Biochemist: A lone phenylalanine sits among the mostly charged and polar loop residues of this site, on a pentapeptide repeat-containing protein from an unclassified Microcoleus.

The target is: MSTLTLASTDLSGSVLIGARISNSNFRKANLTNTNLDGADLRFSDLRDANLSNANLRNANMDGASLDRASMAGTTMSDGRKNQ

The starting antibody Fv is: VH: DVQLQESGPSLVKPSQTLSLTCSVTGDSISIKVWSWIRKFPGNRLEYMGYVTSRGYTGYNPSLKSRISITRDTSKNQYYLDLNSVTTEDTATYYCANYSGVYWGQGTLVTVSA VL: DIVLTQSPATLSVTPGNSVSLSCRASQSIDDKLHWYQQKSHESPRLLIKYASTLLSGIPSRFSGSGSGTDFTLSINSVETEDFGMYFCQQRLERVGTFGGGTKLEIK

Predicted structure:
Amino acid sequence: MSTLTLASTDLSGSVLIGARISNSNFRKANLTNTNLDGADLRFSDLRDANLSNANLRNANMDGASLDRASMAGTTMSDGRKNQ
Amino acid sequence: DVQLQESGPSLVKPSQTLSLTCSVTGDSISIKVWSWIRKFPGNRLEYMGYVTSRGYTGYNPSLKSRISITRDTSKNQYYLDLNSVTTEDTATYYCANYSGVYWGQGTLVTVSA
Amino acid sequence: DIVLTQSPATLSVTPGNSVSLSCRASQSIDDKLHWYQQKSHESPRLLIKYASTLLSGIPSRFSGSGSGTDFTLSINSVETEDFGMYFCQQRLERVGTFGGGTKLEIK
């Protein structure tokens, strides 16, 4: 599942717990309300993605690009909820 | 503010191991990706490698048999070891975060008999 | 290996004039190119990420363009503080290689 091309895709509400999605293209993807608990997002491109209200608890975000991503209400990888 | 500072010897003899320390303040090394880069005489830059938040590494293939990047999260430091150096390893060595926004000031290491 | 070729190797300019610096990749790298400035006795400074995104605090006279294999850093109305080395770096791979650099010097 690594190295996926999912730019501009509507994945809202998806359950992606533990997904192996490193090195993947999520530019402008709709990831609102997704459950990404424990997902492997290493070195993925999340620029301009909407992660509002997503759950990234325990996700591996090493090297990920988050420029201009929407993060309102997102649970961060350390469990802290973003305002 | 994140600050990085390189330290270690300025002179290393051929065939020895070059060992450098990067001390990081203003951020925890256990939650981010950290890099080593060097600049040769003649102004050429080489990306040497990185260490991730969980301790995994990626190395420039040209250095893969000689390079090791490690860390000590209790000291908030990460390290470069470069084995079997030659005079061609003379360079200014930088630590930097993975994004390239924060850099240390650089330390010149000369490899000479 | 992805090779980045920067041209020209040296560019002489009178302050106030505009310049363009080229970086060409040996294969497509999408928009995954960063530009750095390095002045004498200083560490590299990231100017532009992802071909065209200017970092906060970098003067607006700097701009970047390109995608795929051909990339350009433009400096409108060069100032004396802009002289130094300019490097591109590909970020397609996790271990991203640098170009050979362009030296921007006073004419």

Structural biologist: All structures and binding outcomes here are computed, not measured. HC and LC mark the antibody's heavy and light chains, each numbered sequentially.

Biochemist: HC Thr52 only grazes target Asp62. What does HC Thr52Gly do?

Structural biologist: Predicted affinity is higher, and this becomes the baseline. Glycine also just brushes Asp62, but HC Tyr56 now hydrogen-bonds to that aspartate and rests against target Arg42 and Phe43. Removing the side chain may let CDR-H2 settle closer.

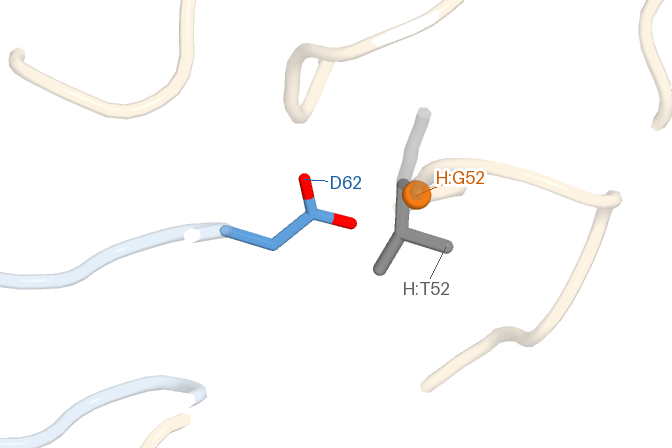
HC Thr52Gly beside target Asp62, with the old side chain gray, the new residue orange and the target's residues blue. The close-ups each come from a single predicted structure, whose polar contacts are dashed; a bond that most other predictions lack is treated as absent in the text.

Biochemist: What about HC Ser99Asn, at a CDR-H3 position with no lasting target contact?

Structural biologist: The prediction is essentially unchanged, so serine stays. Asparagine finds no partner either.

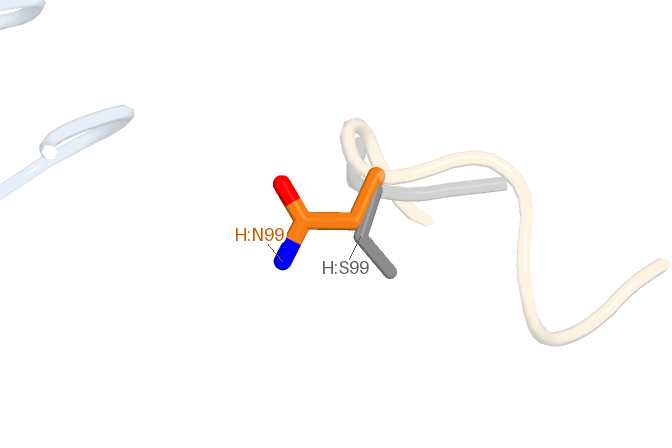
HC Ser99Asn, with no target residue near enough to draw.

Biochemist: Take HC Tyr56Glu + LC Arg94Glu. The tyrosine touches target Arg42, Phe43 and Asp62. The CDR-L3 arginine hydrogen-bonds to target Asn23 and lies against Phe43, near Arg42.

Structural biologist: This variant comes out ahead in the prediction, and both changes are kept. HC Glu56 forms a salt bridge with target Arg42, despite sitting near Asp62. LC Glu94 retains the Asn23 and Phe43 contacts, while HC Arg54 gains a hydrogen bond to the backbone of target Asn58. Better charge matching around Arg42 probably helps, though neither change is isolated.

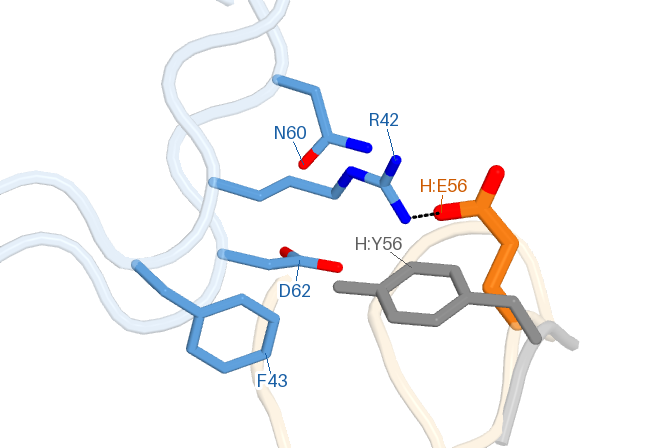
HC Tyr56Glu with target Arg42, Phe43, Asn60 and Asp62.

Biochemist: In CDR-L2, LC Tyr50 leans on target Arg47 and hydrogen-bonds to Ser65. How does LC Tyr50Trp fare?

Structural biologist: It is predicted about level with the baseline, which stands. Tryptophan contacts target Arg47 and Ser65 and hydrogen-bonds to Asp67, perhaps trading one bond for an equivalent one.

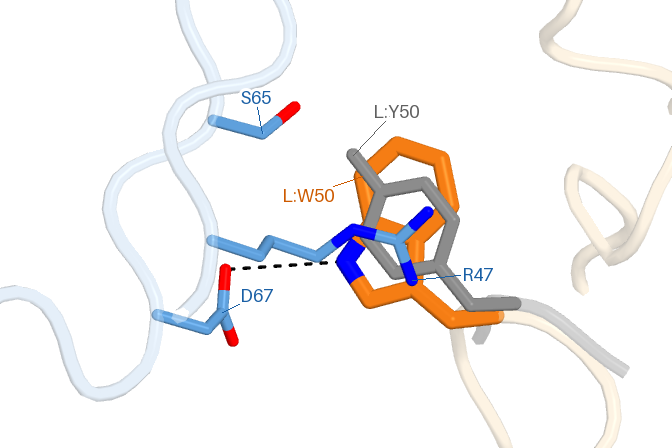
LC Tyr50Trp with target Arg47, Ser65 and Asp67.

Biochemist: And HC Val33Ile + LC Asp31Thr? The CDR-H1 valine touches target Asp62, and the CDR-L1 aspartate forms salt bridges with target Arg27 and Arg47.

Structural biologist: Predicted affinity is far lower, and the antibody cannot be placed reliably. Threonine lacks the charge that suits those arginines, and isoleucine may crowd Asp62. Either could be responsible.

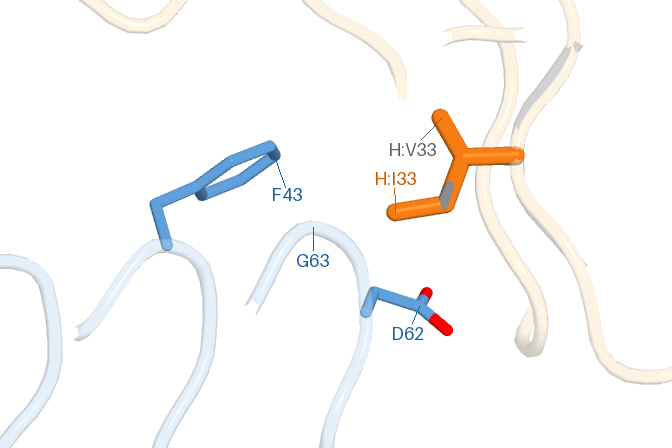
HC Val33Ile, overlaid on the baseline pose, with target Phe43, Asp62 and Gly63.

Biochemist: HC Arg54Leu + LC Asp31Gln changes that same aspartate, plus an arginine that touches target Asn60 and hydrogen-bonds to the backbone of Asn58 and Ala59. What happens?

Structural biologist: It falls far behind in the prediction, with no trustworthy arrangement of the complex. Leucine's side chain cannot donate hydrogen bonds and glutamine is neutral, so both chains plausibly lose an anchor.

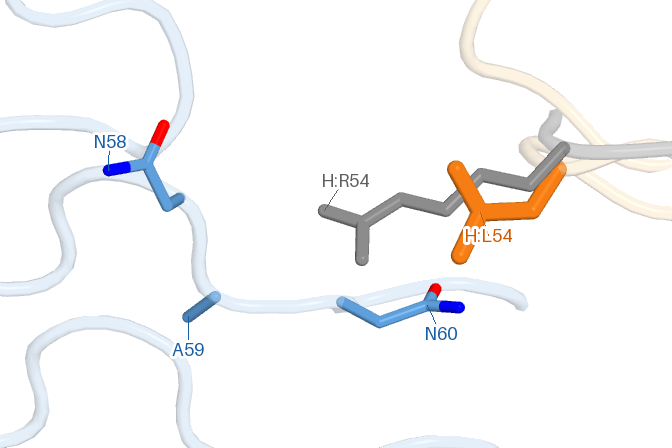
HC Arg54Leu, overlaid on the baseline pose, with target Asn58, Ala59 and Asn60.

Biochemist: HC Ser53 hydrogen-bonds to target Asp62 through both backbone and side chain. What of HC Ser53Tyr + HC Arg54Lys, which also replaces its backbone-binding neighbor?

Structural biologist: Much lower predicted affinity, and an uncertain placement. Tyrosine may be too bulky for the serine's spot, while lysine keeps the charge but lacks arginine's spread of hydrogen-bond donors.

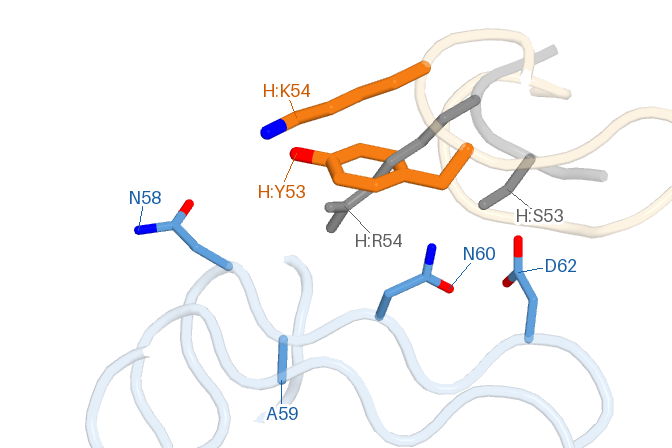
HC Ser53Tyr + HC Arg54Lys with target Asn58, Ala59, Asn60 and Asp62.

Biochemist: Consider LC Asp31Asn + LC Lys32Arg. The aspartate pairs with target Arg27 and Arg47, the lysine with target Asp45.

Structural biologist: The variant comes out far behind in the prediction, and its contacts cannot be read with confidence. Asparagine preserves shape but removes charge, a plausible cost, although the larger arginine might also fit poorly.

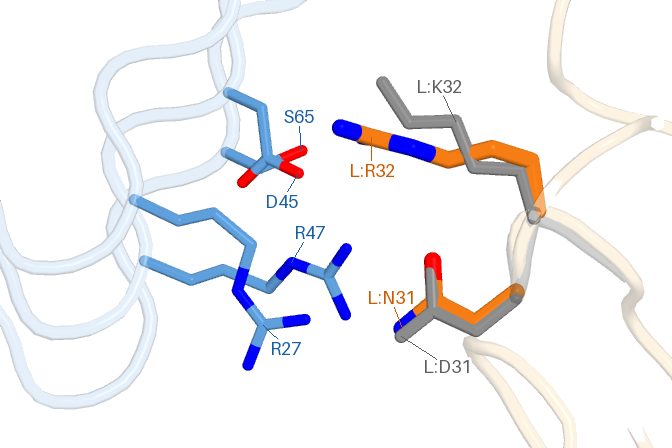
LC Asp31Asn + LC Lys32Arg, overlaid on the baseline pose, with target Arg27, Asp45, Arg47 and Ser65.

Biochemist: In HC Ser99Gly + LC Asp30Ser, neither original residue consistently touches the target. What is the result?

Structural biologist: Predicted affinity is much lower. The replacements make no lasting contact either, yet the antibody shifts and LC Lys32 loses its salt bridge to target Asp45. Altered loop flexibility or charge might matter, but direct contacts don't explain the shift.

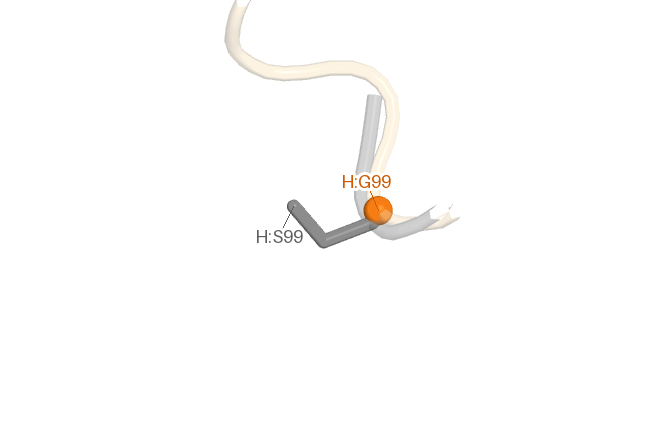
HC Ser99Gly, with no target residue within drawing distance.

Biochemist: How about HC Ser53His + LC Glu94Asp? The serine holds target Asp62, and the glutamate meets target Asn23 and Phe43.

Structural biologist: The prediction puts it far behind, without a dependable pose. Histidine could crowd Asp62, and the shorter aspartate might not reach Asn23.

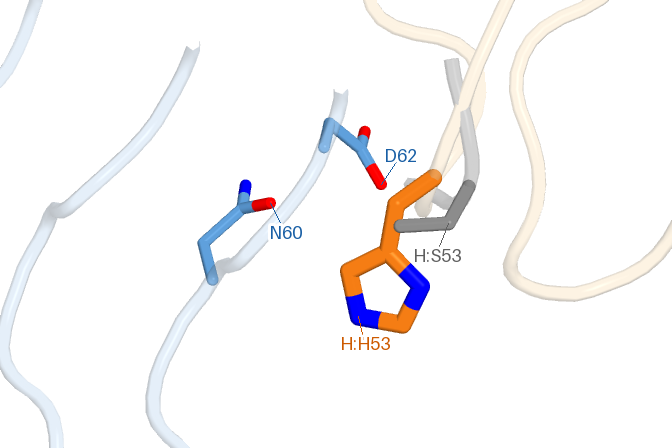
HC Ser53His, overlaid on the baseline pose, with target Asn60 and Asp62.

Biochemist: HC Ser53Arg + HC Arg54Glu replaces the residues bonded to target Asp62 and the Asn58 and Ala59 backbone. Where does that land?

Structural biologist: Far lower in predicted affinity, with the placement unresolved. Arginine could in principle pair with Asp62 but may lack room, and glutamate cannot donate hydrogen bonds to backbone carbonyls.

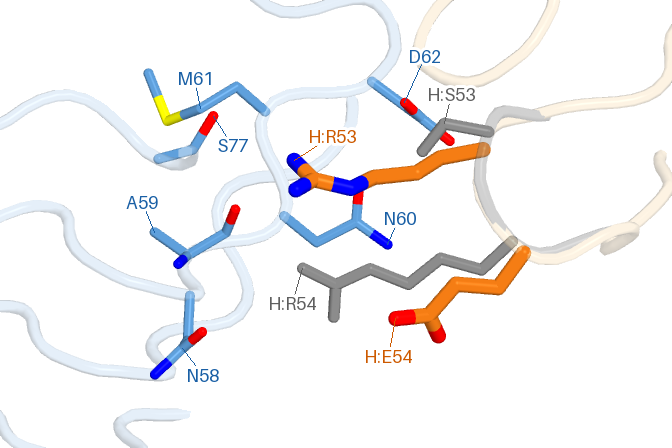
HC Ser53Arg + HC Arg54Glu, overlaid on the baseline pose, with target residues including Asn58, Ala59, Asn60 and Asp62.

Biochemist: And HC Ser53Val + HC Tyr98Trp? Besides the serine at target Asp62, this alters a CDR-H3 ring lying against target Phe43 and Gly63.

Structural biologist: It comes out far behind in the prediction, and no clear binding geometry emerges. Valine lacks serine's hydroxyl, which may be the cost, though the larger ring could contribute.

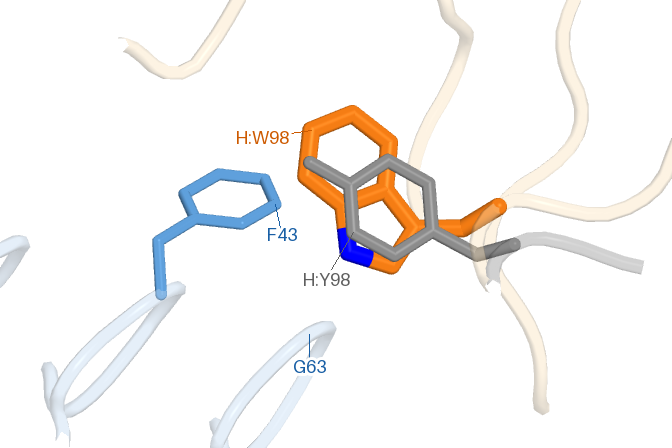
HC Tyr98Trp with target Phe43 and Gly63.

Biochemist: What does LC Tyr50Trp + LC Thr53Asp do? The tyrosine meets target Arg47 and Ser65, while the threonine, also in CDR-L2, has no regular partner.

Structural biologist: Predicted affinity is higher, and both changes join the baseline. Tryptophan again contacts target Arg47, Ser65 and Asp67, and LC Asp53 adds a salt bridge to target Arg68. Since tryptophan alone makes little difference, that bridge likely supplies the gain, though it may depend on having tryptophan nearby.

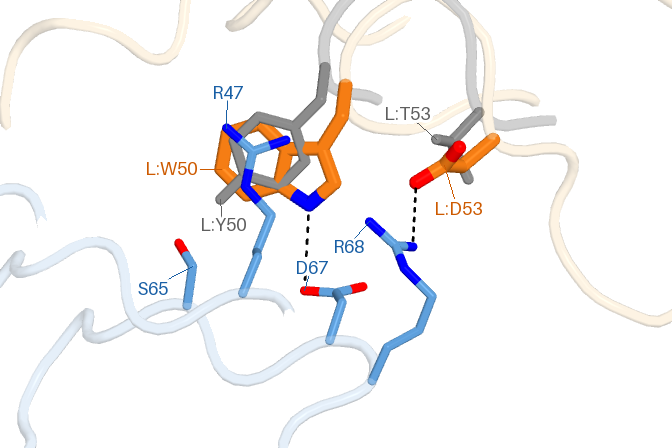
LC Tyr50Trp + LC Thr53Asp with target Arg47, Ser65, Asp67 and Arg68.

Biochemist: HC Tyr98Ile replaces the ring against target Phe43 and Gly63. How does it compare?

Structural biologist: Predicted affinity is about the same, and tyrosine stays. Isoleucine makes no persistent contact, suggesting that the ring's packing contributes little.

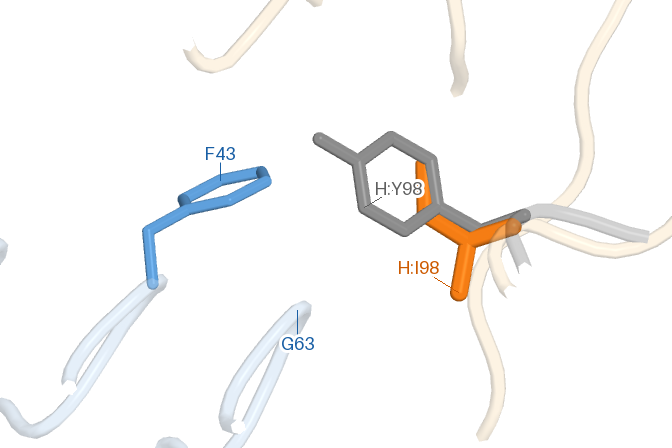
HC Tyr98Ile with target Phe43 and Gly63.

Biochemist: What about HC Val33Arg + HC Tyr98Phe, changing that ring and the valine beside target Asp62?

Structural biologist: Predicted affinity is far lower, with no reliable pose. Because HC position 98 tolerates isoleucine, the likelier cause is a long arginine crowding the valine's place, but that is an inference.

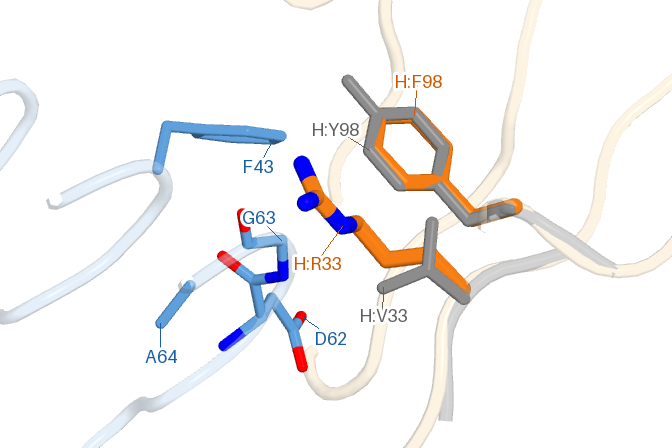
HC Val33Arg + HC Tyr98Phe, overlaid on the baseline pose, with target Phe43, Asp62, Gly63 and Ala64.

Biochemist: And LC Trp50Asp + LC Glu94Trp? The tryptophan contacts target Arg47, Ser65 and Asp67, and the glutamate contacts target Asn23 and Phe43.

Structural biologist: This variant lands far behind in the prediction, and the antibody shifts. LC Asp50 forms a salt bridge with target Arg47 but sits near the like-charged Asp67. LC Trp94 lies against target Arg42 and Phe43, without the Asn23 hydrogen bond. Repulsion and lost hydrogen bonds may outweigh the new contacts.

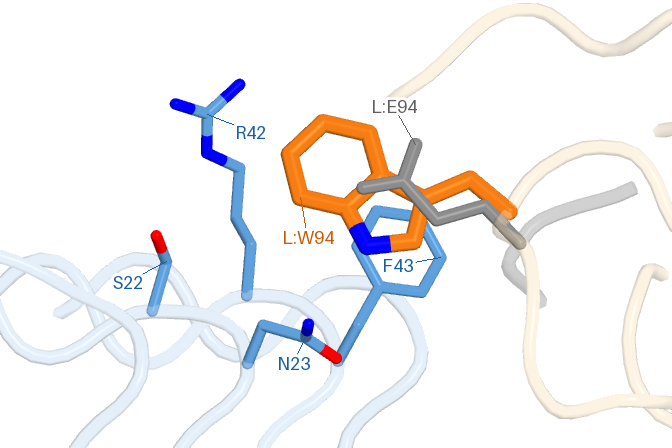
LC Glu94Trp with target Ser22, Asn23, Arg42 and Phe43.

Biochemist: Which design is best overall?

Structural biologist: The one carrying HC Thr52Gly + HC Tyr56Glu + LC Tyr50Trp + LC Thr53Asp + LC Arg94Glu. Its predicted affinity is far higher than the starting antibody's, with moderate confidence in the modelled interface.

Its sequence is: VH: DVQLQESGPSLVKPSQTLSLTCSVTGDSISIKVWSWIRKFPGNRLEYMGYVGSRGETGYNPSLKSRISITRDTSKNQYYLDLNSVTTEDTATYYCANYSGVYWGQGTLVTVSA VL: DIVLTQSPATLSVTPGNSVSLSCRASQSIDDKLHWYQQKSHESPRLLIKWASDLLSGIPSRFSGSGSGTDFTLSINSVETEDFGMYFCQQRLEEVGTFGGGTKLEIK

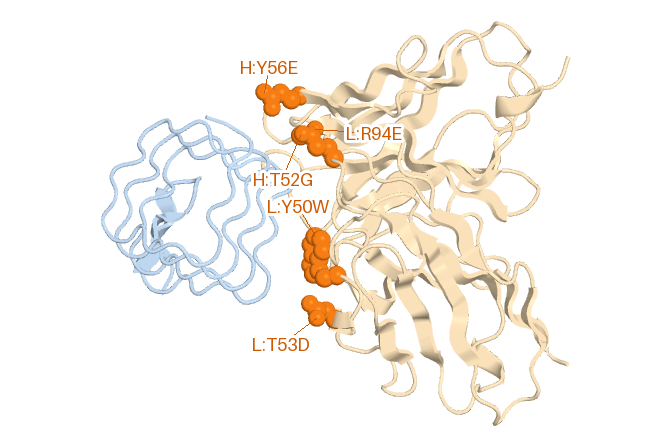
The whole final complex, with the target pale blue, the binder pale orange and side chains that differ from the start as orange spheres.

Biochemist: So what does this target want from a binder?

Structural biologist: The predictions favor acidic side chains facing its arginines: LC Asp31 at Arg27 and Arg47, HC Glu56 at Arg42, and LC Asp53 at Arg68. Target Phe43 is flanked by HC Tyr50, the more replaceable HC Tyr98, and LC Glu94, which also bonds to target Asn23. Target Asp67 pairs with LC Lys49, beside an aromatic ring at LC position 50.

Around target Asp62, they favor small residues: HC Val33, HC Gly52 and the hydrogen-bonding HC Ser53, with HC Arg54 reaching the nearby target backbone. They argue against adding bulk at HC positions 33 and 53, replacing HC Arg54 or neutralizing LC Asp31, although each of those warnings rests on paired changes.